Designing a minibinder for a RelE/ParE family toxin

A tryptophan, the only one in the target, sits on a strand in the binding site, surrounded by a mix of nonpolar, polar and charged side chains. The target is a type II toxin-antitoxin system RelE/ParE family toxin from Pasteurellaceae.

Target sequence: MAKTLRISSRAQNDIEEILASVIEYTGFESSGIRLQEDIYQKFETIAYMPSAAGRLREDGTREAFTRRYRIVYTELENEVWIITIIHSSRLYPRI

Starting minibinder: SEQERRDLEAFYRALEALREARRRGASEEEVSRAKDNVMLAFADVDDVNPPLGKQLHGIVISQ

A model of the two together, with the target as the first chain:
């Protein structure tokens, strides 16, 4: 049974920044829509199988990887918290 | 550092607020907001001091 998914206010801001960056880089809102869908699909996987969806980090949290971003999360008794989302700089070069 | 001390103090303030909300039998929404504050404060410490973040994470998952 999937655990309740919680998205921290920091992770919500991270998503907004990532989507805005992608739209600005590509010039297309559709690129942001697709990325948002990919992120939320990954959230569903994390909620369904938190131990398997991501790799244990040194600090005890877990991270799920893609080539575009990493989702840092932690599992509590009845819920999973998405703490931060780290945007891969290799996907969109920094100025 | 002074900033790390302030971040650590913020973590323990957030943790106590969560524990107090639970003791009061606060609403699910209020408890969730208190958990969010704990997560934010944890992340602030973990960003700059991962070994200390590991210690705090052990506290987080026991909540």
């Amino acid at each position: 049974m999937a655990k309740t998914l919680r998205i921290s206010s920091r992770a919500q801001n991270d998503i907004e920044e990532i989507l805005a960056s992608v739209i600005e880089y590509t010039g297309f809102e559709s690129s942001g829509i697709r990325l948002q869908e990919d992120i939320y699909q990954k959230f569903e996987t994390i909620a369904y199988m938190p131990s398997a969806a991501g790799r244990l980090r040194e600090d005890g949290t877990r991270e799920a990887f893609t080539r575009r971003y990493r989702i840092v999360y932690t599992e509590l008794e009845n819920e999973v918290w998405i703490i931060t989302i780290i945007h891969s700089s290799r996907l969109y070069p920094r100025i | 550092s002074e900033q790390e001390r302030r971040d650590l103090e913020a973590f323990y303030r957030a943790l106590e607020a969560l524990r107090e909300a639970r003791r009061r039998g606060a609403s699910e929404e209020e408890v969730s907001r208190a958990k969010d504050n704990v997560m934010l404060a944890f992340a602030d410490v973990d960003d700059v001091n991962p070994p200390l973040g590991k210690q705090l994470h052990g506290i987080v998952i026991s909540q």

The 63-residue binder meets the toxin with helices 2 and 3. Each mutant is built on, and compared with, the current lead, which is initially the starting design. All structures and binding changes here are computed by a model, not measured. Residues belong to the binder unless assigned to the target.

Q: In helix 2, F42 rests against target T61 and I83, and D44 forms a salt bridge with target R10. What does F42->M + D44->E do?

A: Predicted affinity decreases sharply, and the model cannot place the binder reliably. Both replacements look conservative, so the ring's shape or the acid's reach may matter.

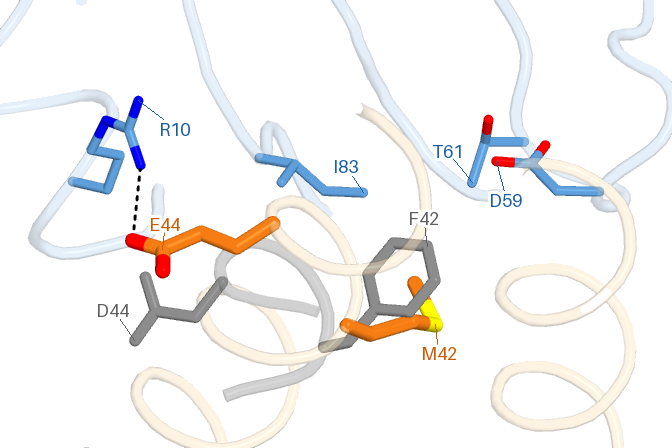
F42->M + D44->E, with old side chains gray, new ones orange, and target R10, D59, T61 and I83 blue. Here and below, any dashes link polar atoms that lie close in one sampled model; some don't hold up in repeat predictions, and the text doesn't count them.

Q: Target R10 also touches L40 and pairs with D47, both in helix 2. How does L40->R + D47->S fare?

A: It brings a large predicted loss, with no dependable binding geometry. Adding a positive charge beside the target's arginine while removing an acid probably creates repulsion.

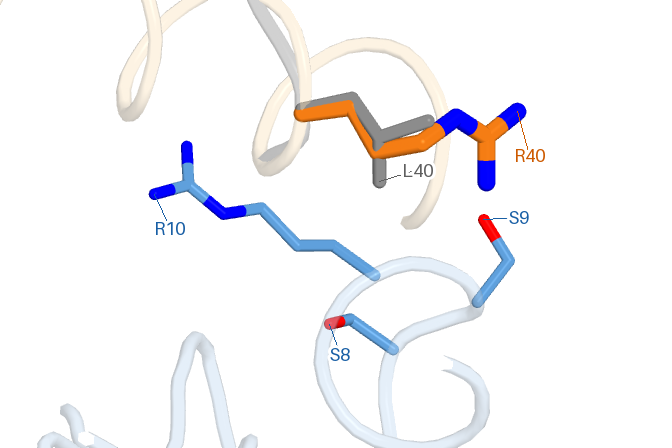
L40->R overlaid on the lead's pose, near target S8, S9 and R10.

Q: In helix 3, P51 has no consistent partner, while H57 lies against target G60 and T61 and hydrogen-bonds to target T74. What follows from P51->E + H57->K?

A: Predicted affinity decreases greatly, and the binder's placement becomes uncertain. Lysine may be a poor substitute for histidine's compact polar ring, though the proline replacement could contribute.

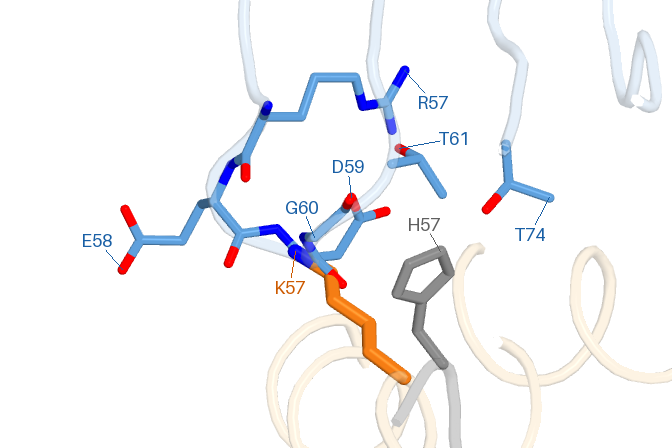
H57->K overlaid on the lead's pose, near target G60, T61 and T74.

Q: A43 in helix 2 sits against target R10. What happens with A43->Q?

A: This one replacement causes a large predicted loss. No trustworthy complex emerges, suggesting that glutamine needs more room than this position offers.

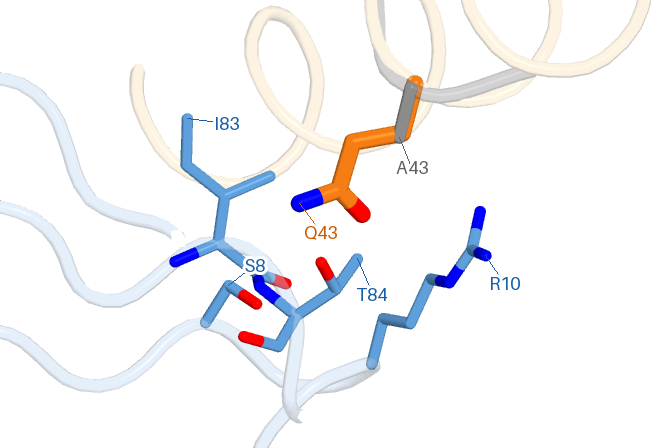
A43->Q overlaid on the lead's pose, near target R10, I83 and T84.

Q: In helix 3, K54 contacts target D59 and V60 grazes target L76. What about K54->Y + V60->G?

A: The predicted loss is large, and the docking is unresolved. Tyrosine removes a positive charge beside an acidic loop, and glycine tends to loosen helices, so either could be responsible.

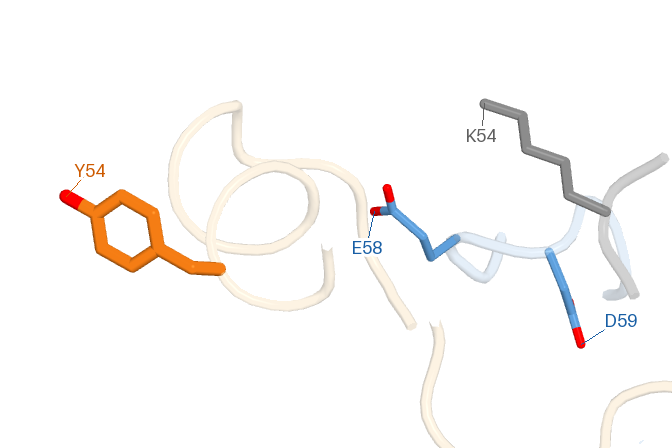
K54->Y overlaid on the lead's pose, near target E58 and D59.

Q: S32 in helix 2 only just reaches target R6 and the tryptophan, W81. What does S32->L do?

A: Predicted affinity increases greatly, and this mutant becomes the current lead. Leucine settles against both target residues, probably filling space between the ring and the arginine's hydrocarbon stem. The gain comes even though M39 loses contact with target T74 and D46 loses a salt bridge to target R57.

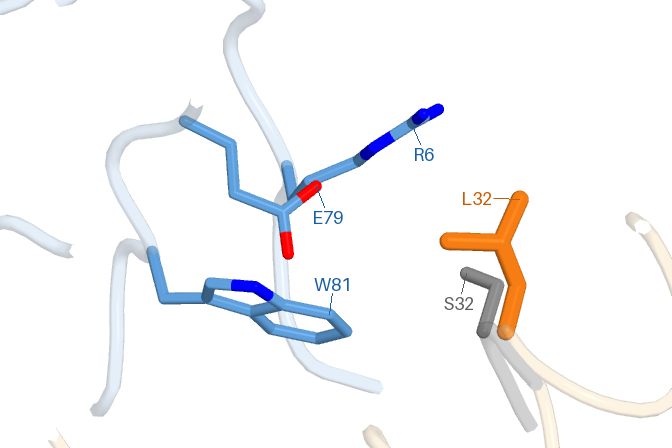
S32->L beside target R6, E79 and W81.

Q: D36 in helix 2 touches target W81 and hydrogen-bonds to the backbone and side chain of target S9, while H57 bonds to target T74. How does D36->E + H57->L compare?

A: It gives a large predicted loss, leaving no reliable pose. Leucine's side chain cannot hydrogen-bond, and glutamate may overshoot the serine, so both polar attachments could suffer.

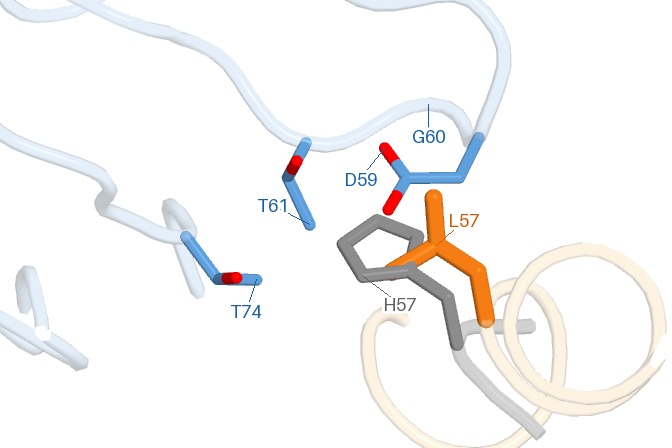
H57->L beside target G60, T61 and T74.

Q: M39 in helix 2 leans on target L76 and W81, and S62 in helix 3 makes no lasting contact. What comes of M39->I + S62->R?

A: There is a predicted gain, and both replacements join L32 in the current lead. I39 fits against target W81 and I83, while R62 brushes target E77. A branched side chain may suit the nonpolar strand and arginine the nearby acid, but their contributions cannot be separated.

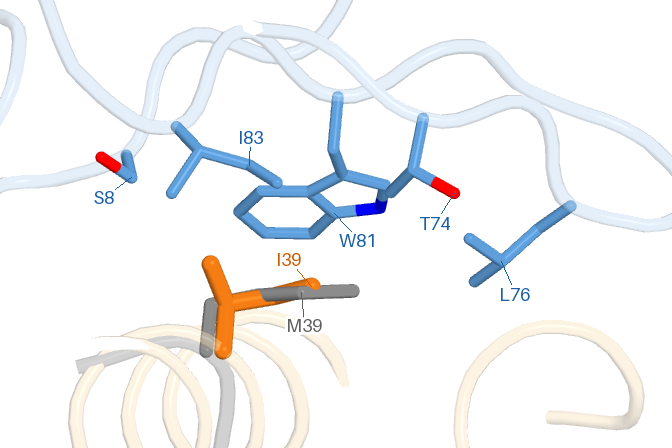
M39->I beside target L76, W81 and I83.

Q: F42 covers target T61 and I83, and I61 in helix 3 skims target residues T74 to E77. What is the effect of F42->G + I61->E?

A: Predicted affinity decreases steeply, and the model finds no convincing arrangement. Glycine likely leaves a gap in the packing, while glutamate may be repelled by target E75 and E77.

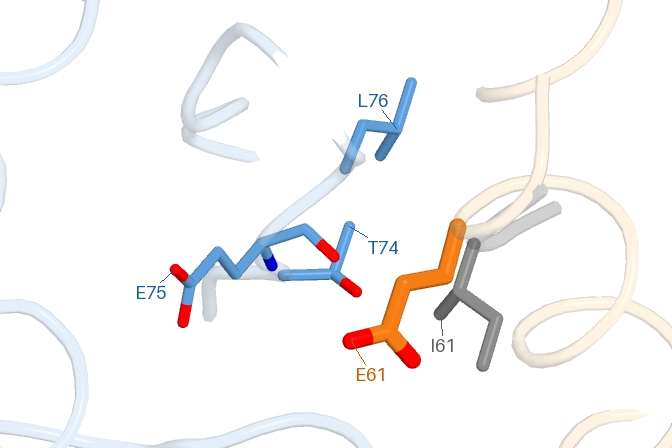
I61->E overlaid on the lead's pose, near target T74, E75 and L76.

Q: A43 now lightly touches target R10 and I83, and I61 still skims target T74 to E77. How does A43->F + I61->H do?

A: The result is a large predicted loss. F43 meets target R10, V72, I83 and T84, and H61 makes a backbone hydrogen bond with target E77. However, D36 stops nestling against target S9, and D47 loses its bridge to target R10. The bulky ring may displace helix 2, so added contacts need not mean a better fit.

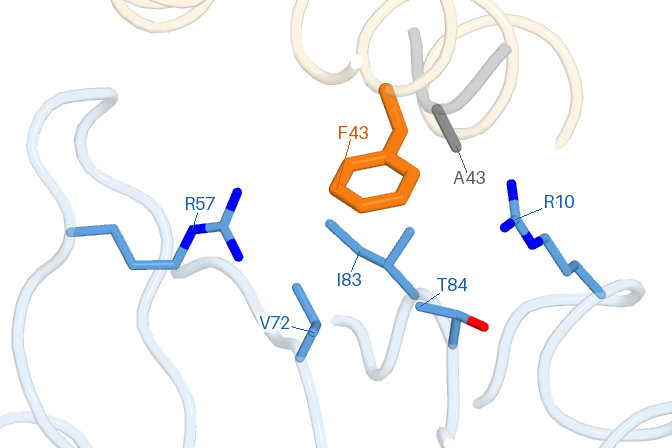
A43->F beside target R10, V72, I83 and T84.

Q: K54 lies against target D59 in the acidic loop. What does K54->R change?

A: Predicted affinity is essentially unchanged, and the current lead keeps lysine. Arginine retains the contact and adds a hydrogen bond to the backbone of target E58. Either long, positive side chain seems to serve.

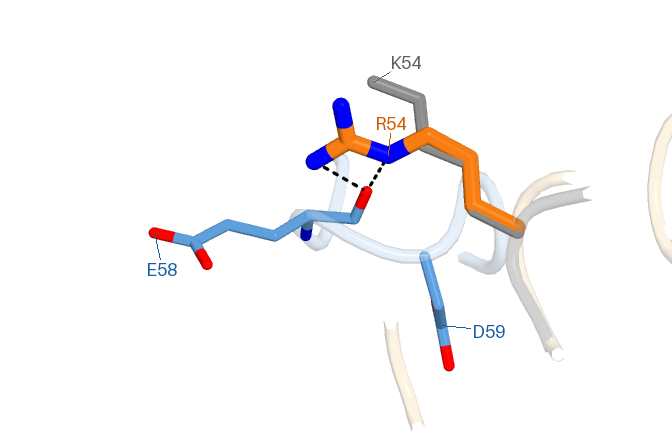
K54->R beside target E58 and D59.

Q: D46 in helix 2 presses against the similarly charged target D59, and D47 pairs with target R10. What happens with D46->N + D47->Y?

A: Predicted affinity decreases. N46 hydrogen-bonds to target D59, while Y47 trades the salt bridge for contacts with target Y92, P93 and R94. The tyrosine may cost more than neutralizing position 46 returns.

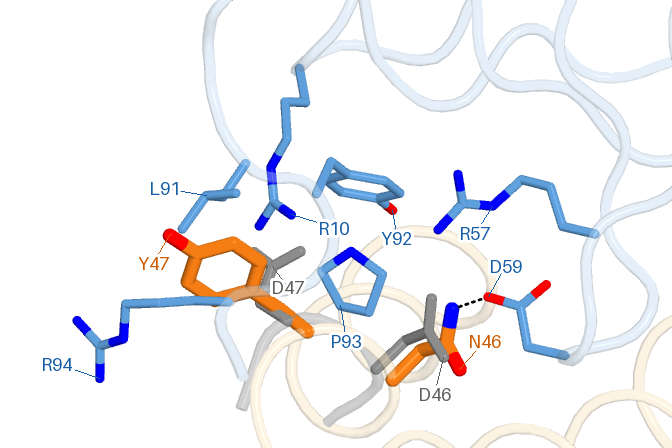
D46->N + D47->Y beside target R10, D59, Y92, P93 and R94.

Q: K54 touches target D59, and H57 meets target G60, T61 and T74. What does K54->L + H57->L bring?

A: It brings a large predicted loss and an ill-defined complex. Leucines offer neither charge nor side-chain hydrogen bonds, which probably suits this polar patch poorly.

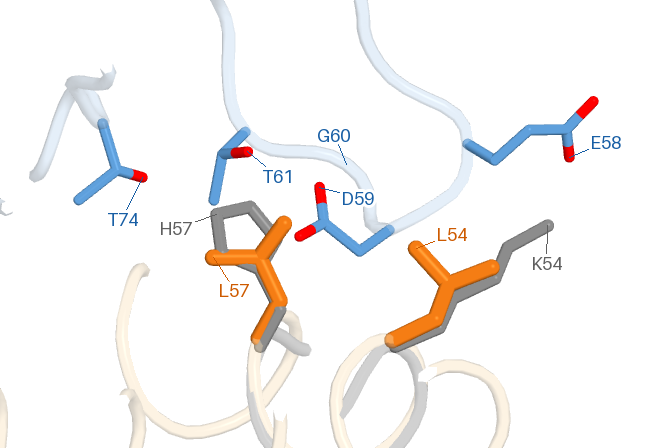
K54->L + H57->L overlaid on the lead's pose, near target D59, G60, T61 and T74.

Q: D47 still bridges to target R10 in the current lead. How does D47->Y behave alone?

A: Predicted affinity decreases sharply, and the binder has no settled position. The same replacement costs less alongside D46->N, which suggests that asparagine helps by easing repulsion from target D59.

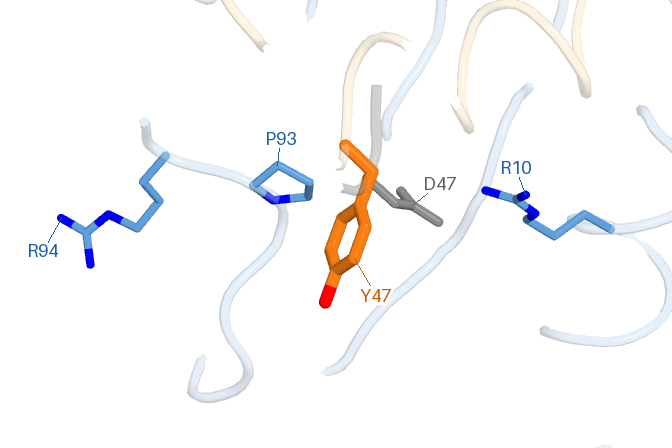
D47->Y beside target R10, P93 and R94.

Q: D46 remains beside target D59, and P51 has no regular contact. What about D46->A + P51->R?

A: Predicted affinity increases, making this the current lead. A46 touches target D59 without a charge conflict, R51 grazes target E58, and P50 now rests on that glutamate too. A less negative surface probably suits the loop, although neither replacement is tested alone. D47 loses its bridge to target R10, so that bond appears dispensable here.

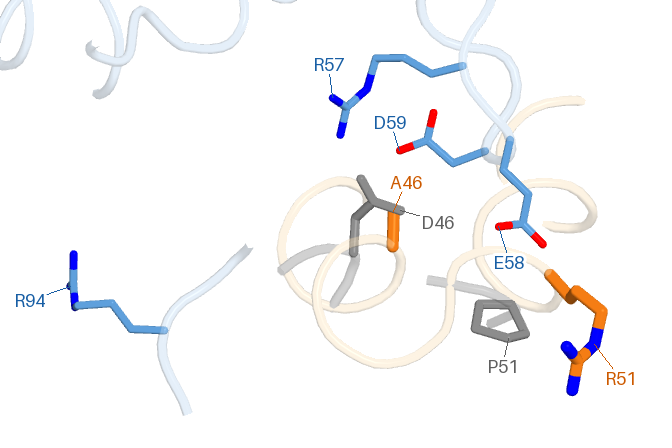
D46->A + P51->R beside target R57, E58 and D59.

Q: K35 in helix 2 pairs with target E79 and lies along target W81, while G53 in helix 3 just reaches target D59. What does K35->R + G53->I do?

A: A large predicted loss follows. I53 contacts target D59, and R35 keeps the salt bridge but leaves the tryptophan and approaches the positive target R6. E28 and L32 both lose hold of that target arginine, and D36 loses its bond to the backbone of target S9. Repulsion at 35 or crowding at 53 may shift the binder.

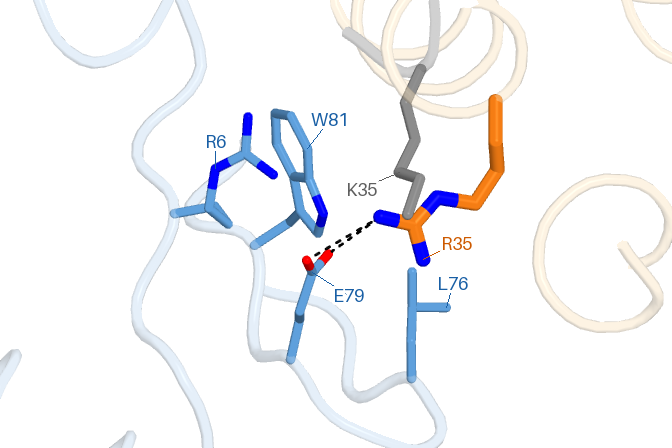
K35->R beside target R6, E79 and W81.

Q: D36 bonds to target S9 and touches target W81, and A46 sits on target D59. How does D36->E + A46->L fare?

A: Predicted affinity decreases. E36 keeps the bond to the serine's backbone but loses the one to its side chain, and L46 still touches target D59. Elsewhere, some packing is gained and some lost, and E28 no longer bridges to target R6. Either larger side chain may disturb a close fit.

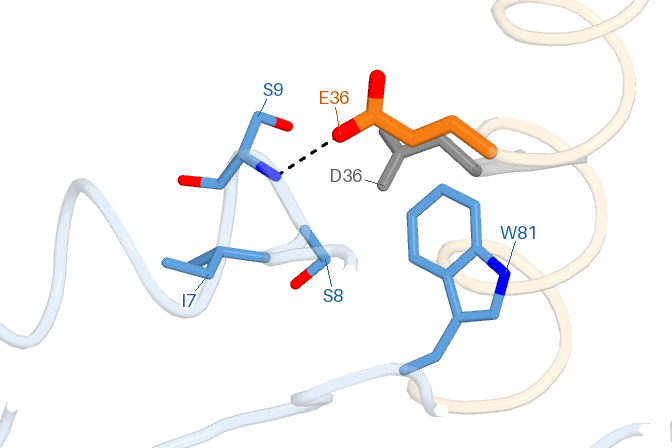
D36->E beside target S8, S9 and W81.

Q: In helix 3, P50 rests on target E58 and G53 grazes target D59. What results from P50->Y + G53->K?

A: The predicted loss is large, with no credible binding mode. Although lysine complements the loop's charge, the added bulk may keep the helix from approaching it.

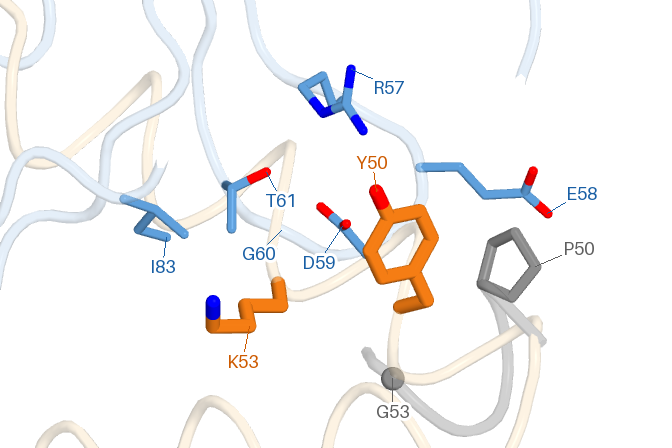
P50->Y + G53->K overlaid on the lead's pose, near target E58, D59 and G60.

The best design overall carries S32->L + M39->I + D46->A + P51->R + S62->R, for a large predicted gain over the start and a confidently modelled interface.

Final sequence: SEQERRDLEAFYRALEALREARRRGASEEEVLRAKDNVILAFADVADVNPRLGKQLHGIVIRQ

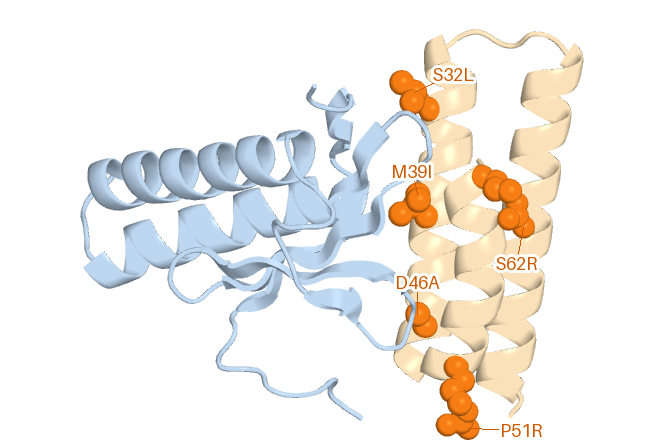
The final complex, with the target pale blue, the binder pale orange, and side chains that differ from the start as orange spheres.

The predictions favor nonpolar side chains on helix 2 against the target's strands: L32 on target R6, I39 on target W81 and I83, and F42 on target T61. Only leucine at 32 shows a predicted gain as a single replacement. Around this patch, E28 pairs with target R6, K35 with target E79, and the short acid D36 with target S9, while L40 and D44 hold target R10.

Facing the target's acidic loop, the predictions favor a small neutral residue at 46, lysine or arginine at 54, and possibly arginine at 51. Further along helix 3, H57 hydrogen-bonds to target T74 and the backbone of I61 to target E77. The predictions disfavor a larger side chain at 43 and tyrosine at 47. With less certainty, since the evidence comes from paired replacements, they also disfavor arginine at 35 or 40, bulk at 50 and 53, and giving up D36, F42 or H57.